Client: A tyrosine stands among the leucines and lysines of one helix in my target, a type II toxin-antitoxin system RelE/ParE family toxin from Labrys.

The target sequence is: MTTRYEIFFRLNARSDLLSIYKHIAKAVAPKTAGSFVLGIEEFCRGLTQFPQRGIVRPGMRPGTRLAFYRRQVTISYFIDEENKRIVILEILGKGRDFEAALGIKNKNG

The starting minibinder is: MKRKLKIYKVRIKSTGHEVYVIGYKENGKYYLFLIDFEKGTLKSYEENSDSPPTLEEAIKSMMKSFDVPADDLEIEFLEEVED

The predicted pose of the binder on its target:
Amino acid sequence: MTTRYEIFFRLNARSDLLSIYKHIAKAVAPKTAGSFVLGIEEFCRGLTQFPQRGIVRPGMRPGTRLAFYRRQVTISYFIDEENKRIVILEILGKGRDFEAALGIKNKNG
Amino acid sequence: MKRKLKIYKVRIKSTGHEVYVIGYKENGKYYLFLIDFEKGTLKSYEENSDSPPTLEEAIKSMMKSFDVPADDLEIEFLEEVED
Repeated sequence: MTTRYEIFFRLNARSDLLSIYKHIAKAVAPKTAGSFVLGIEEFCRGLTQFPQRGIVRPGMRPGTRLAFYRRQVTISYFIDEENKRIVILEILGKGRDFEAALGIKNKNG
Repeated sequence: MKRKLKIYKVRIKSTGHEVYVIGYKENGKYYLFLIDFEKGTLKSYEENSDSPPTLEEAIKSMMKSFDVPADDLEIEFLEEVED
């Protein structure tokens, strides 16, 4: 039986996602940026199917989990069981990480 | 990739609900990327041709496809991002 959760983006996560879009759109193309950001959203939405799949690490605030999209984007979130929401707290990545994920010549060792 | 992205805030007047829309035109097509942070929904939308004639009209068309009539919208141009 699957518990139904909704995705909720907190303020910082919203700002992060817009910044990722702007960065990729400028570095590559708007269509590429849209596809990448849509992929992040679809990944976040997929968390509703298995909310506990994220990694809990020492040193994080209690309840915070990390999930990784395409090894370039770290998504921090927590599960709000009271309201049945997966609350996306931050969406973090670096410009070079996005460029590598999109096939731009960025040869990081 | 020499295009100007326009960012709009679109408010549904009847509910106060706000979404962000990023749009551009390329080769006779309008490309819109809608971000609904309140509901956690993101959508891409594209519309062919010379109709609608502007990005704002394309936004109205997209929102109508989500059952939000144009007269229930406030469309605010926020910024243009050049690359």

Consultant: The structures are computed rather than measured, so every effect on binding is a prediction too.

Client: What happens with binder Leu5 to Phe, Ile35 to Lys and Leu42 to Phe?

Consultant: These strand positions have no assignable contacts, because the starting design lacks a reliable docking pose. The mutant scores below the start. Its placement is also uncertain, leaving the cause open.

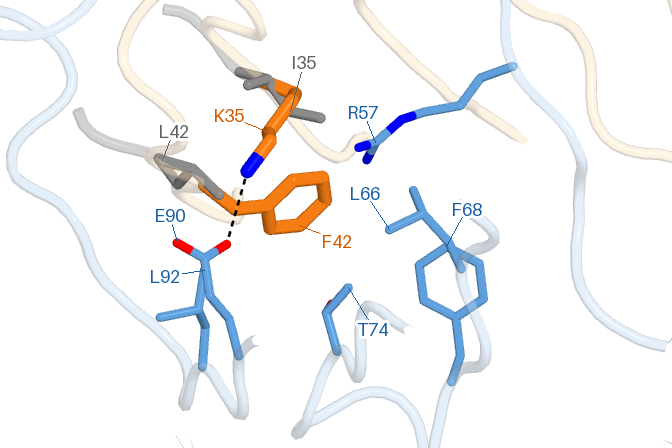
Leu42 to Phe and Ile35 to Lys near target Phe68 and Leu92, with the old binder overlaid on the new pose, old side chains gray, new ones orange and target residues blue. These views use one predicted model apiece and draw its polar contacts as dashes; some don't hold up in repeat predictions, and the text doesn't count them.

Client: And Phe37 to Tyr with Leu42 to Ser?

Consultant: Binder Phe37 lies in a loop and Leu42 in the fourth strand, neither with known partners. Predicted binding is weaker, again without a trustworthy pose, so the start remains the running best.

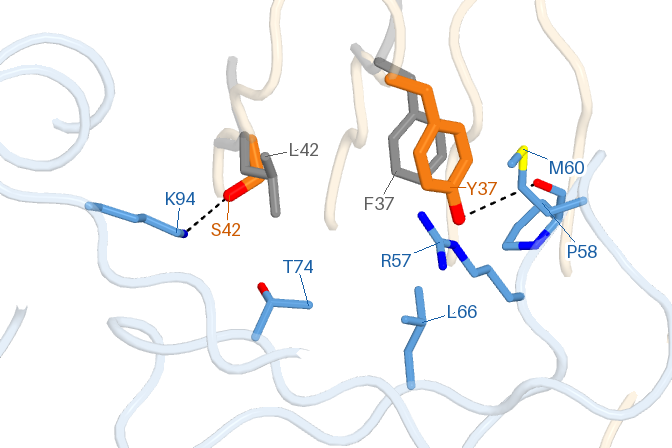
Phe37 to Tyr and Leu42 to Ser near target Arg57 and Met60, with the old binder overlaid on the new pose.

Client: How about Met1 to Asn and Glu46 to Met?

Consultant: One is at the binder's amino terminus and one in its fourth strand, both with undefined contacts. This is a better predicted binder and becomes the running best. A pose is now discernible, but neither new residue steadily touches the target, so contacts don't explain the gain.

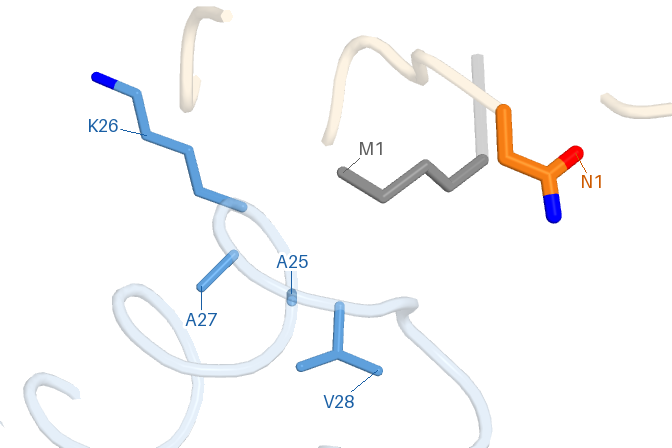
Met1 to Asn, shown with target Ala25, Lys26 and Val28.

Client: What about Arg3 to Phe and Ile22 to Asp?

Consultant: Arg3, in the binder's first strand, rests on target Pro30, and Ile22, in the second, on target Tyr21. The pair is predicted to be strongly deleterious. Docking becomes unreliable. Burying a carboxylate against the tyrosine ring could be costly, though either substitution may be responsible.

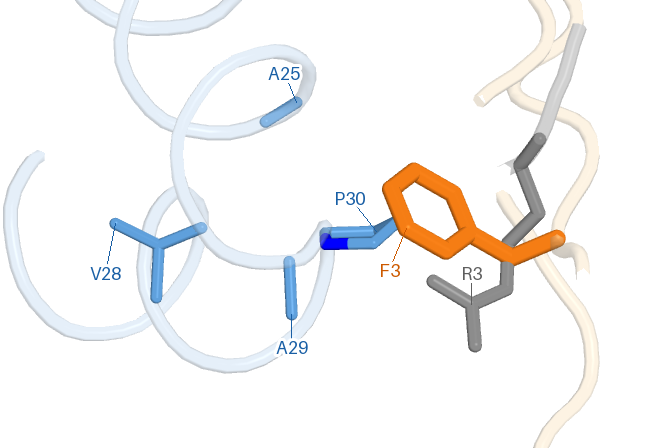
Arg3 to Phe, shown with target Val28, Ala29 and Pro30.

Client: Suppose we take Ile35 to Trp, Phe37 to Asp and Lys43 to Val?

Consultant: Binder Phe37 nestles against target Phe9, Arg14 and Leu17, while strand residues Ile35 and Lys43 graze target Leu18 and Leu38, respectively. The mutant scores far below the running best. It has no dependable pose, perhaps because a small, charged aspartate cannot replace the ring's nonpolar packing.

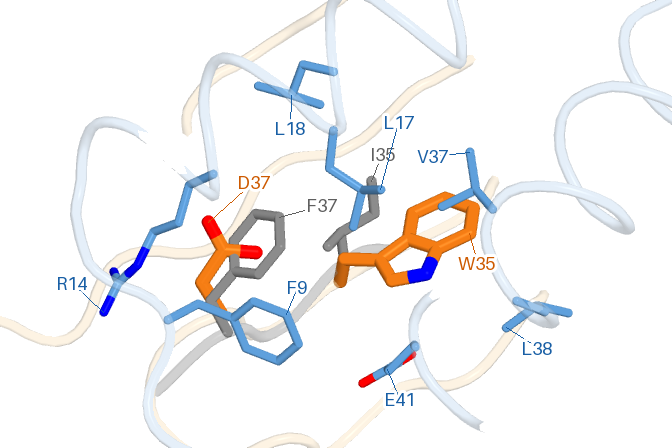
Phe37 to Asp and Ile35 to Trp, overlaid on the earlier pose near target Phe9, Leu17 and Leu18.

Client: And Phe37 to Asn with Val81 to Glu?

Consultant: Phe37 has those same partners, and Val81, in the binder's fifth strand, meets target Lys22. Predicted binding is much weaker. The pose is again uncertain, suggesting that even an uncharged polar group replaces the ring poorly, although Glu81 may contribute.

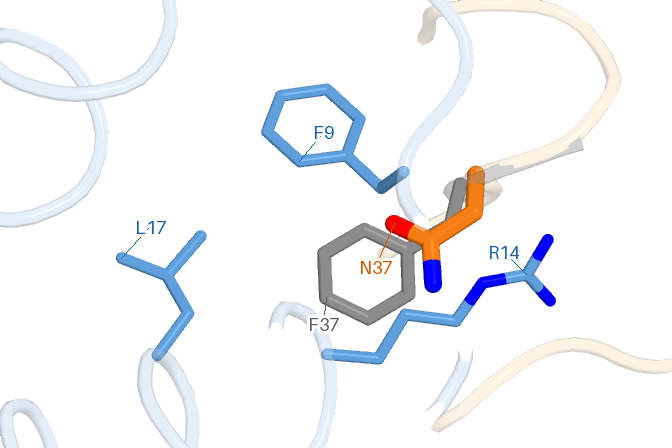
Phe37 to Asn, overlaid on the earlier pose near target Phe9, Arg14 and Leu17.

Client: What do Leu5 to Ile and Phe66 to Lys do?

Consultant: Binder Leu5, in the first strand, brushes target Tyr21, Ala25 and Pro30. Phe66, in the binder's helix, has no steady partner. The substitutions are predicted to be beneficial, and both carry forward. Ile5 settles against target Pro30, and its beta-branched shape may suit the strand. Lys66 stays off the interface, but their effects can't be separated.

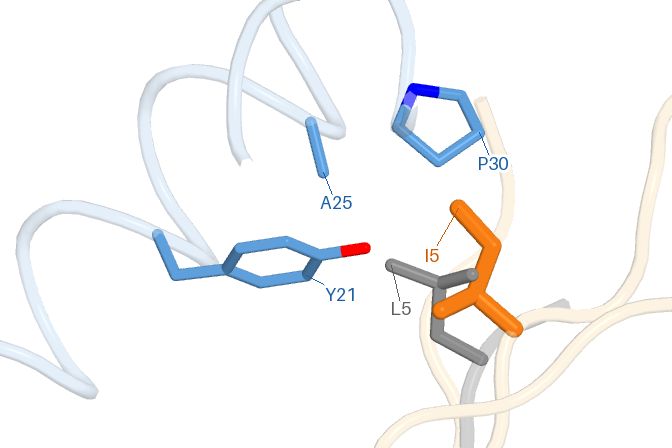
Leu5 to Ile beside target Tyr21, Ala25 and Pro30.

Client: How about Phe37 to Tyr and Asp83 to Asn?

Consultant: Phe37 still lies against target Phe9, Arg14 and Leu17, while the binder's terminal Asp83 skims target Ala25, Lys26 and Pro30. This mutant scores above the running best and replaces it. Asn83 hydrogen-bonds to the backbone of target Ala25, Lys26 and Val28, plausibly because its amide can donate to carbonyls at the helix end, as aspartate cannot. Tyr37 keeps target Phe9 and Arg14 but loses Leu17. Elsewhere, binder Ile7 reaches target Leu18, and binder Glu18 and Tyr20 engage target Arg14.

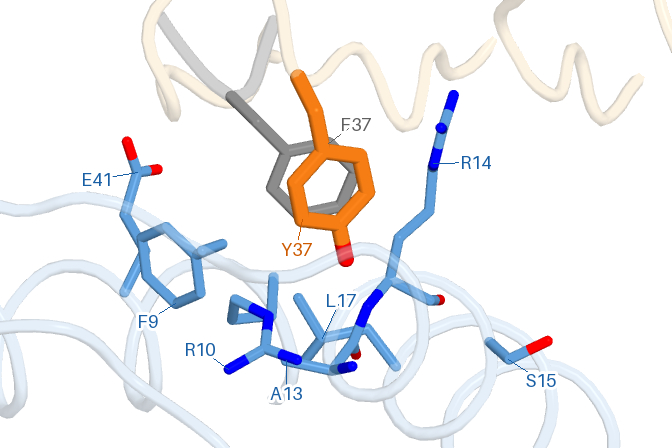
Phe37 to Tyr among target Phe9, Arg14 and Leu17.

Client: Then Phe33 to Leu, Tyr37 to Phe and Val81 to Leu?

Consultant: Binder Phe33, in the third strand, covers target Tyr21, Gly34, Val37 and Leu38. Tyr37 touches target Phe9 and Arg14, and Val81 now only just reaches target Lys22. The result is expected to be a stronger binder, so all three are kept.

Leu33 retains target Tyr21 and Leu38, and Leu81 lies along target Lys22 and Lys26. Phe37 contacts target Phe9, Arg14, Leu17 and Leu18, with a hydrogen bond between its backbone and that of Phe9. Binder Ile5 gains target Tyr21, while the contacts just acquired by binder Ile7, Glu18 and Tyr20 go. A closer nonpolar fit may explain the net gain.

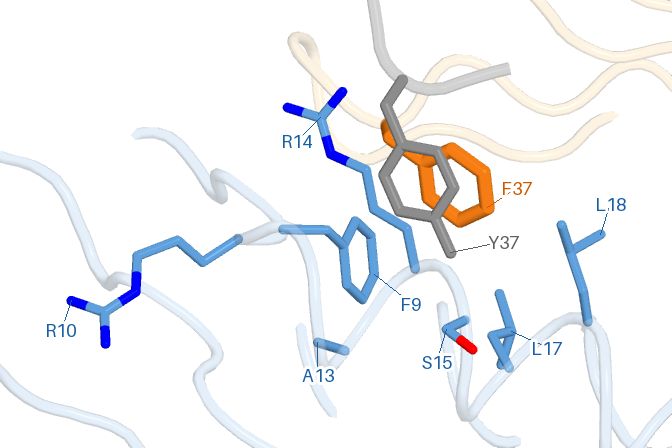
Tyr37 to Phe among target Phe9, Arg14, Leu17 and Leu18.

Client: What of Leu34 to Lys, Leu78 to Glu and Leu81 to Ile?

Consultant: Of these binder strand residues, only Leu81 has steady partners, target Lys22 and Lys26. The set is predicted to be neutral, and the running best stands. Ile81 keeps both lysines and the new charges stay off the interface, which may be why little changes, though binder Glu79 loses its packing against target Lys22.

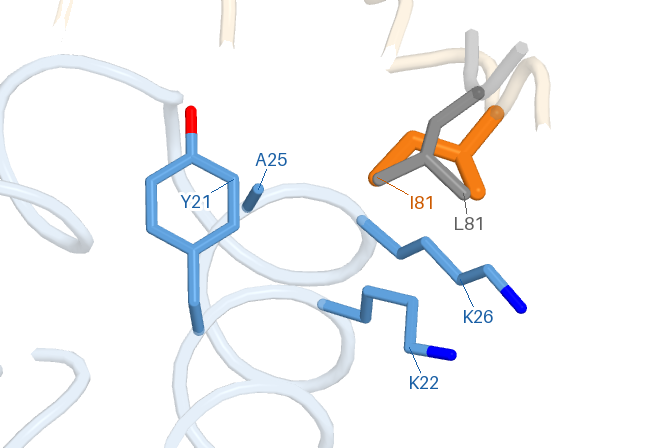
Leu81 to Ile beside target Lys22 and Lys26.

Client: And Ile5 to Leu with Met46 to Glu?

Consultant: Binder Ile5 touches target Tyr21 and Pro30, while Met46 has no lasting contact. Restoring these starting residues makes a much poorer predicted binder. Leu5 keeps both partners and Glu46 gains none, yet binder Glu79 loses packing on target Lys22, and Leu81 and Asn83 lose contacts with target Lys26. The effect may be indirect, since the local contacts don't explain it.

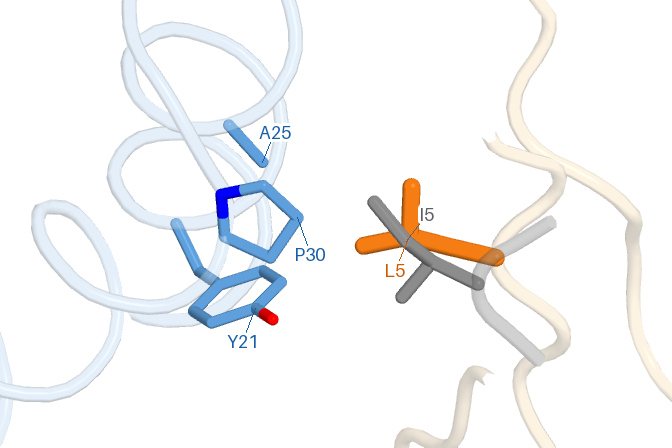
Ile5 to Leu beside target Tyr21, Ala25 and Pro30.

Client: How do Lys39 to Phe, Glu79 to Lys and Leu81 to Val fare?

Consultant: The binder's loop residue Lys39 grazes target Ile7. In its fifth strand, Glu79 forms a salt bridge with target Lys22, and Leu81 meets that lysine and Lys26. Predicted binding is far weaker. Phe39 merely brushes target Arg45, Val81 keeps both lysines, and Lys79 touches Lys22 without the bridge. Putting like charges together is a plausible cause.

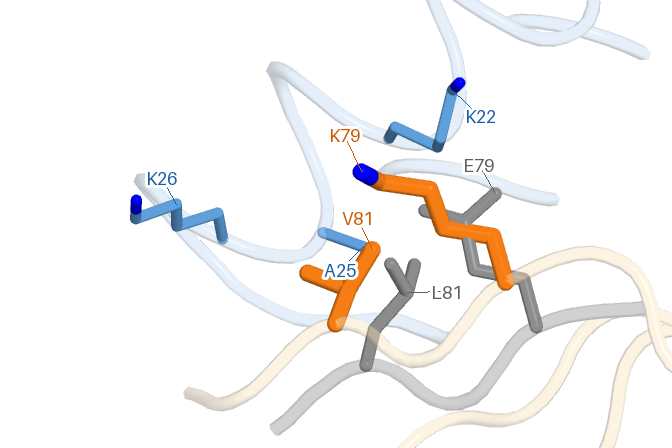
Leu81 to Val and Glu79 to Lys beside target Lys22, Ala25 and Lys26.

Client: What about Phe37 to Asp and Leu42 to His?

Consultant: Binder Phe37 occupies the patch around target Phe9, and Leu42 sits against target Leu17, Val37 and Glu41. The mutant scores far below the running best. No reliable pose remains, probably because two neighboring hydrophobic contacts turn polar together.

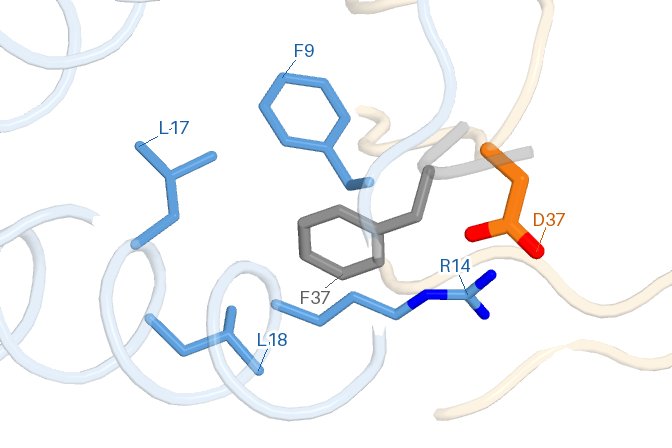
Phe37 to Asp, overlaid on the earlier pose near target Phe9, Arg14, Leu17 and Leu18.

Client: And Phe37 to Leu with Leu42 to Glu?

Consultant: The original residues hold those same patches, sharing target Leu17. This pair is predicted to be strongly deleterious. Leu37 keeps target Phe9, Arg14 and Leu17 and gains a backbone hydrogen bond to target Arg45, but loses Leu18 and the backbone bond with Phe9. Glu42 only skims target Leu38, possibly repelled by target Glu41. Binder Ile22 gains target Leu18, while binder Ile5 loses target Tyr21.

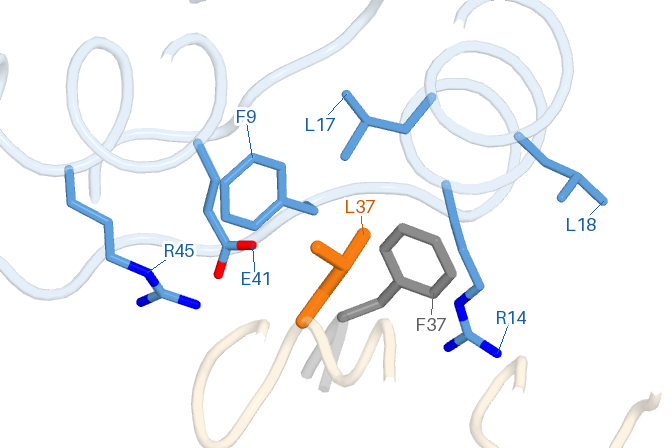
Phe37 to Leu, shown with target Phe9, Arg14, Leu17 and Arg45.

Client: Suppose it's Phe37 to Asp, Lys39 to Trp and Glu79 to Trp?

Consultant: That replaces the binder's ring at target Phe9, its light touch on target Ile7 and its salt bridge to target Lys22. The mutant is expected to be a much weaker binder. It cannot be placed with confidence, so aromatic bulk at these other positions apparently fails to compensate.

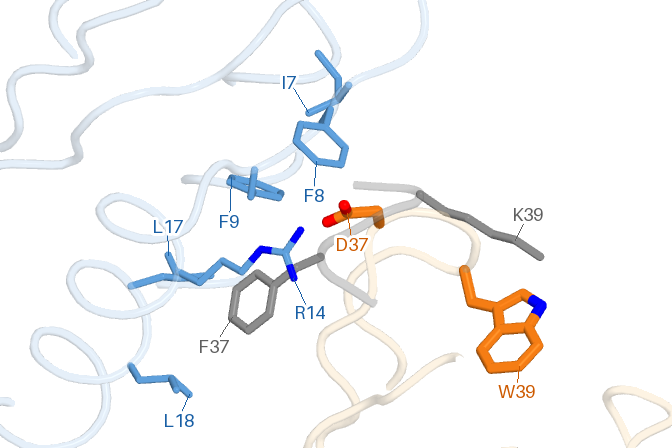
Phe37 to Asp and Lys39 to Trp, overlaid on the earlier pose near target Ile7, Phe8 and Phe9.

Client: What follows from Ile22 to Phe, Leu42 to Lys and Leu81 to Tyr?

Consultant: Binder Ile22 meets target Tyr21; Leu42 meets target Leu17, Val37 and Glu41; and Leu81 meets target Lys22 and Lys26. Predicted binding is much weaker. Phe22 adds target Leu18 and Tyr81 keeps both lysines, but Lys42 has no stable contact. Binder Ile5 and Glu79 also lose packing on target Tyr21 and Lys22, respectively. Losing the nonpolar Leu42 is a likely contributor.

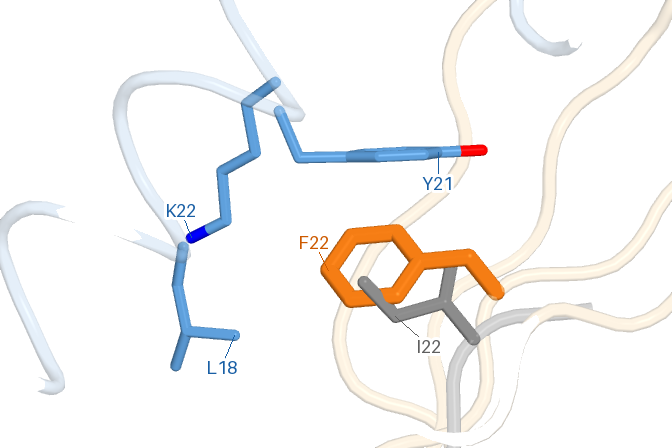
Ile22 to Phe beside target Leu18, Tyr21 and Lys22.

Client: How about Lys43 to Thr and Leu81 to Val?

Consultant: Binder Lys43 lightly touches target Leu38, and Leu81 spans target Lys22 and Lys26. The mutant scores about level with the running best and isn't adopted. Both new residues preserve those contacts. Valine thus seems tolerable here, which points toward Lys79 or Phe39 in the earlier mutant combining them with Val81.

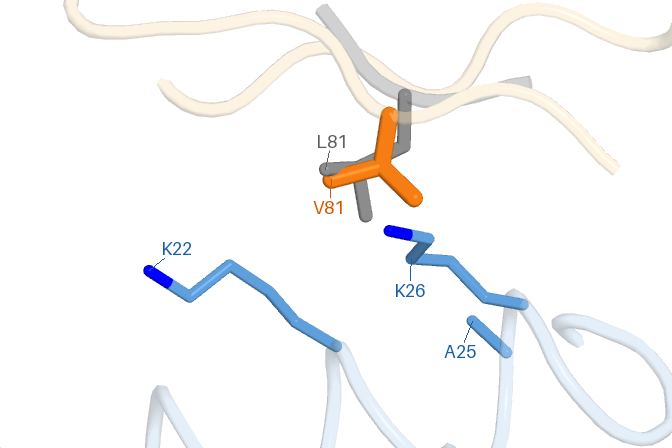
Leu81 to Val beside target Lys22, Ala25 and Lys26.

Client: And Ile7 to Pro, Leu33 to Gln and Leu42 to Tyr?

Consultant: Binder Ile7, in the first strand, leans on target Lys22; Leu33 on target Tyr21 and Leu38; and Leu42 on target Leu17, Val37 and Glu41. This is a far poorer predicted binder, with no credible pose. Proline may disrupt the strand, glutamine brings polarity to a nonpolar surface, and tyrosine may be too bulky.

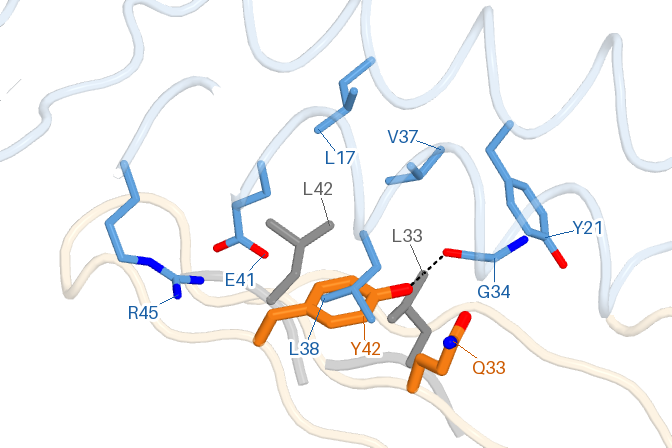
Leu42 to Tyr and Leu33 to Gln, shown with target Leu17, Tyr21, Val37 and Leu38.

Client: What about Ile7 to Asp and Glu38 to Tyr?

Consultant: Binder Ile7 rests against target Lys22, and the loop's Glu38 against target Phe8. The substitutions are predicted to be highly deleterious together. Asp7 forms a salt bridge with Lys22, but Tyr38 finds no steady partner. Binder Ile5 trades target Tyr21 for Ala25, and Glu79 and Leu81 lose packing on target Lys22 and Lys26, respectively. The new charge pair apparently cannot repay the lost packing.

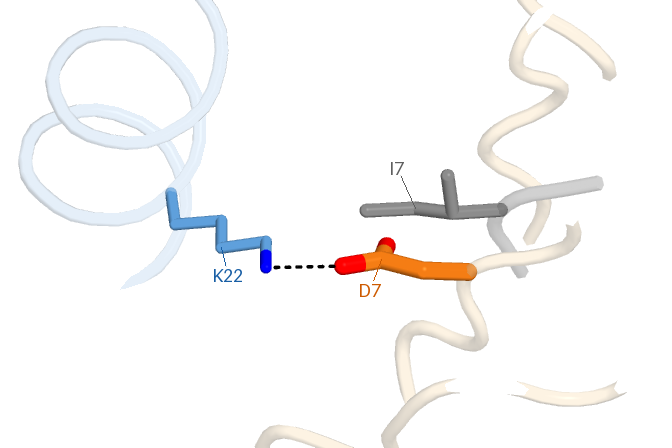
Binder Ile7 to Asp beside target Lys22.

Client: Which design is best overall?

Consultant: The one carrying Met1 to Asn, Leu5 to Ile, Phe33 to Leu, Glu46 to Met, Phe66 to Lys, Val81 to Leu and Asp83 to Asn. Its predicted binding is far stronger than the start's, and its interface is confidently modelled.

Its sequence is: NKRKIKIYKVRIKSTGHEVYVIGYKENGKYYLLLIDFEKGTLKSYMENSDSPPTLEEAIKSMMKSKDVPADDLEIEFLEELEN

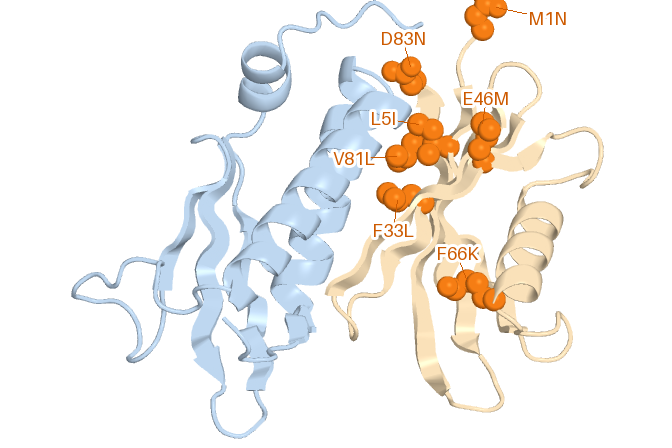
The whole final complex, with the target pale blue, the binder pale orange and side chains that differ from the start as orange spheres.

Client: So what does this target want from a binder?

Consultant: The predictions favor a largely nonpolar sheet face against the target's helices, though every mutant combines substitutions, so individual preferences are inferences. Binder position 37 suits an aromatic ring, phenylalanine or perhaps tyrosine, against target Phe9 and Arg14, and position 42 suits leucine against target Leu17 and Val37. Aliphatic residues at binder positions 5, 22 and 33 surround target Tyr21, while the backbones of binder Phe37 and Gly40 pair with target Phe9 and Ile7.

Around target Lys22 and Lys26, the predictions favor binder isoleucine at 7, glutamate at 79, leucine, isoleucine or valine at 81, and asparagine at 83 to bond with the helix end. They disfavor small polar residues at 37, polar or charged ones at 42, aspartate at 7 or 22, lysine at 79, and reverting Ile5 and Met46 together.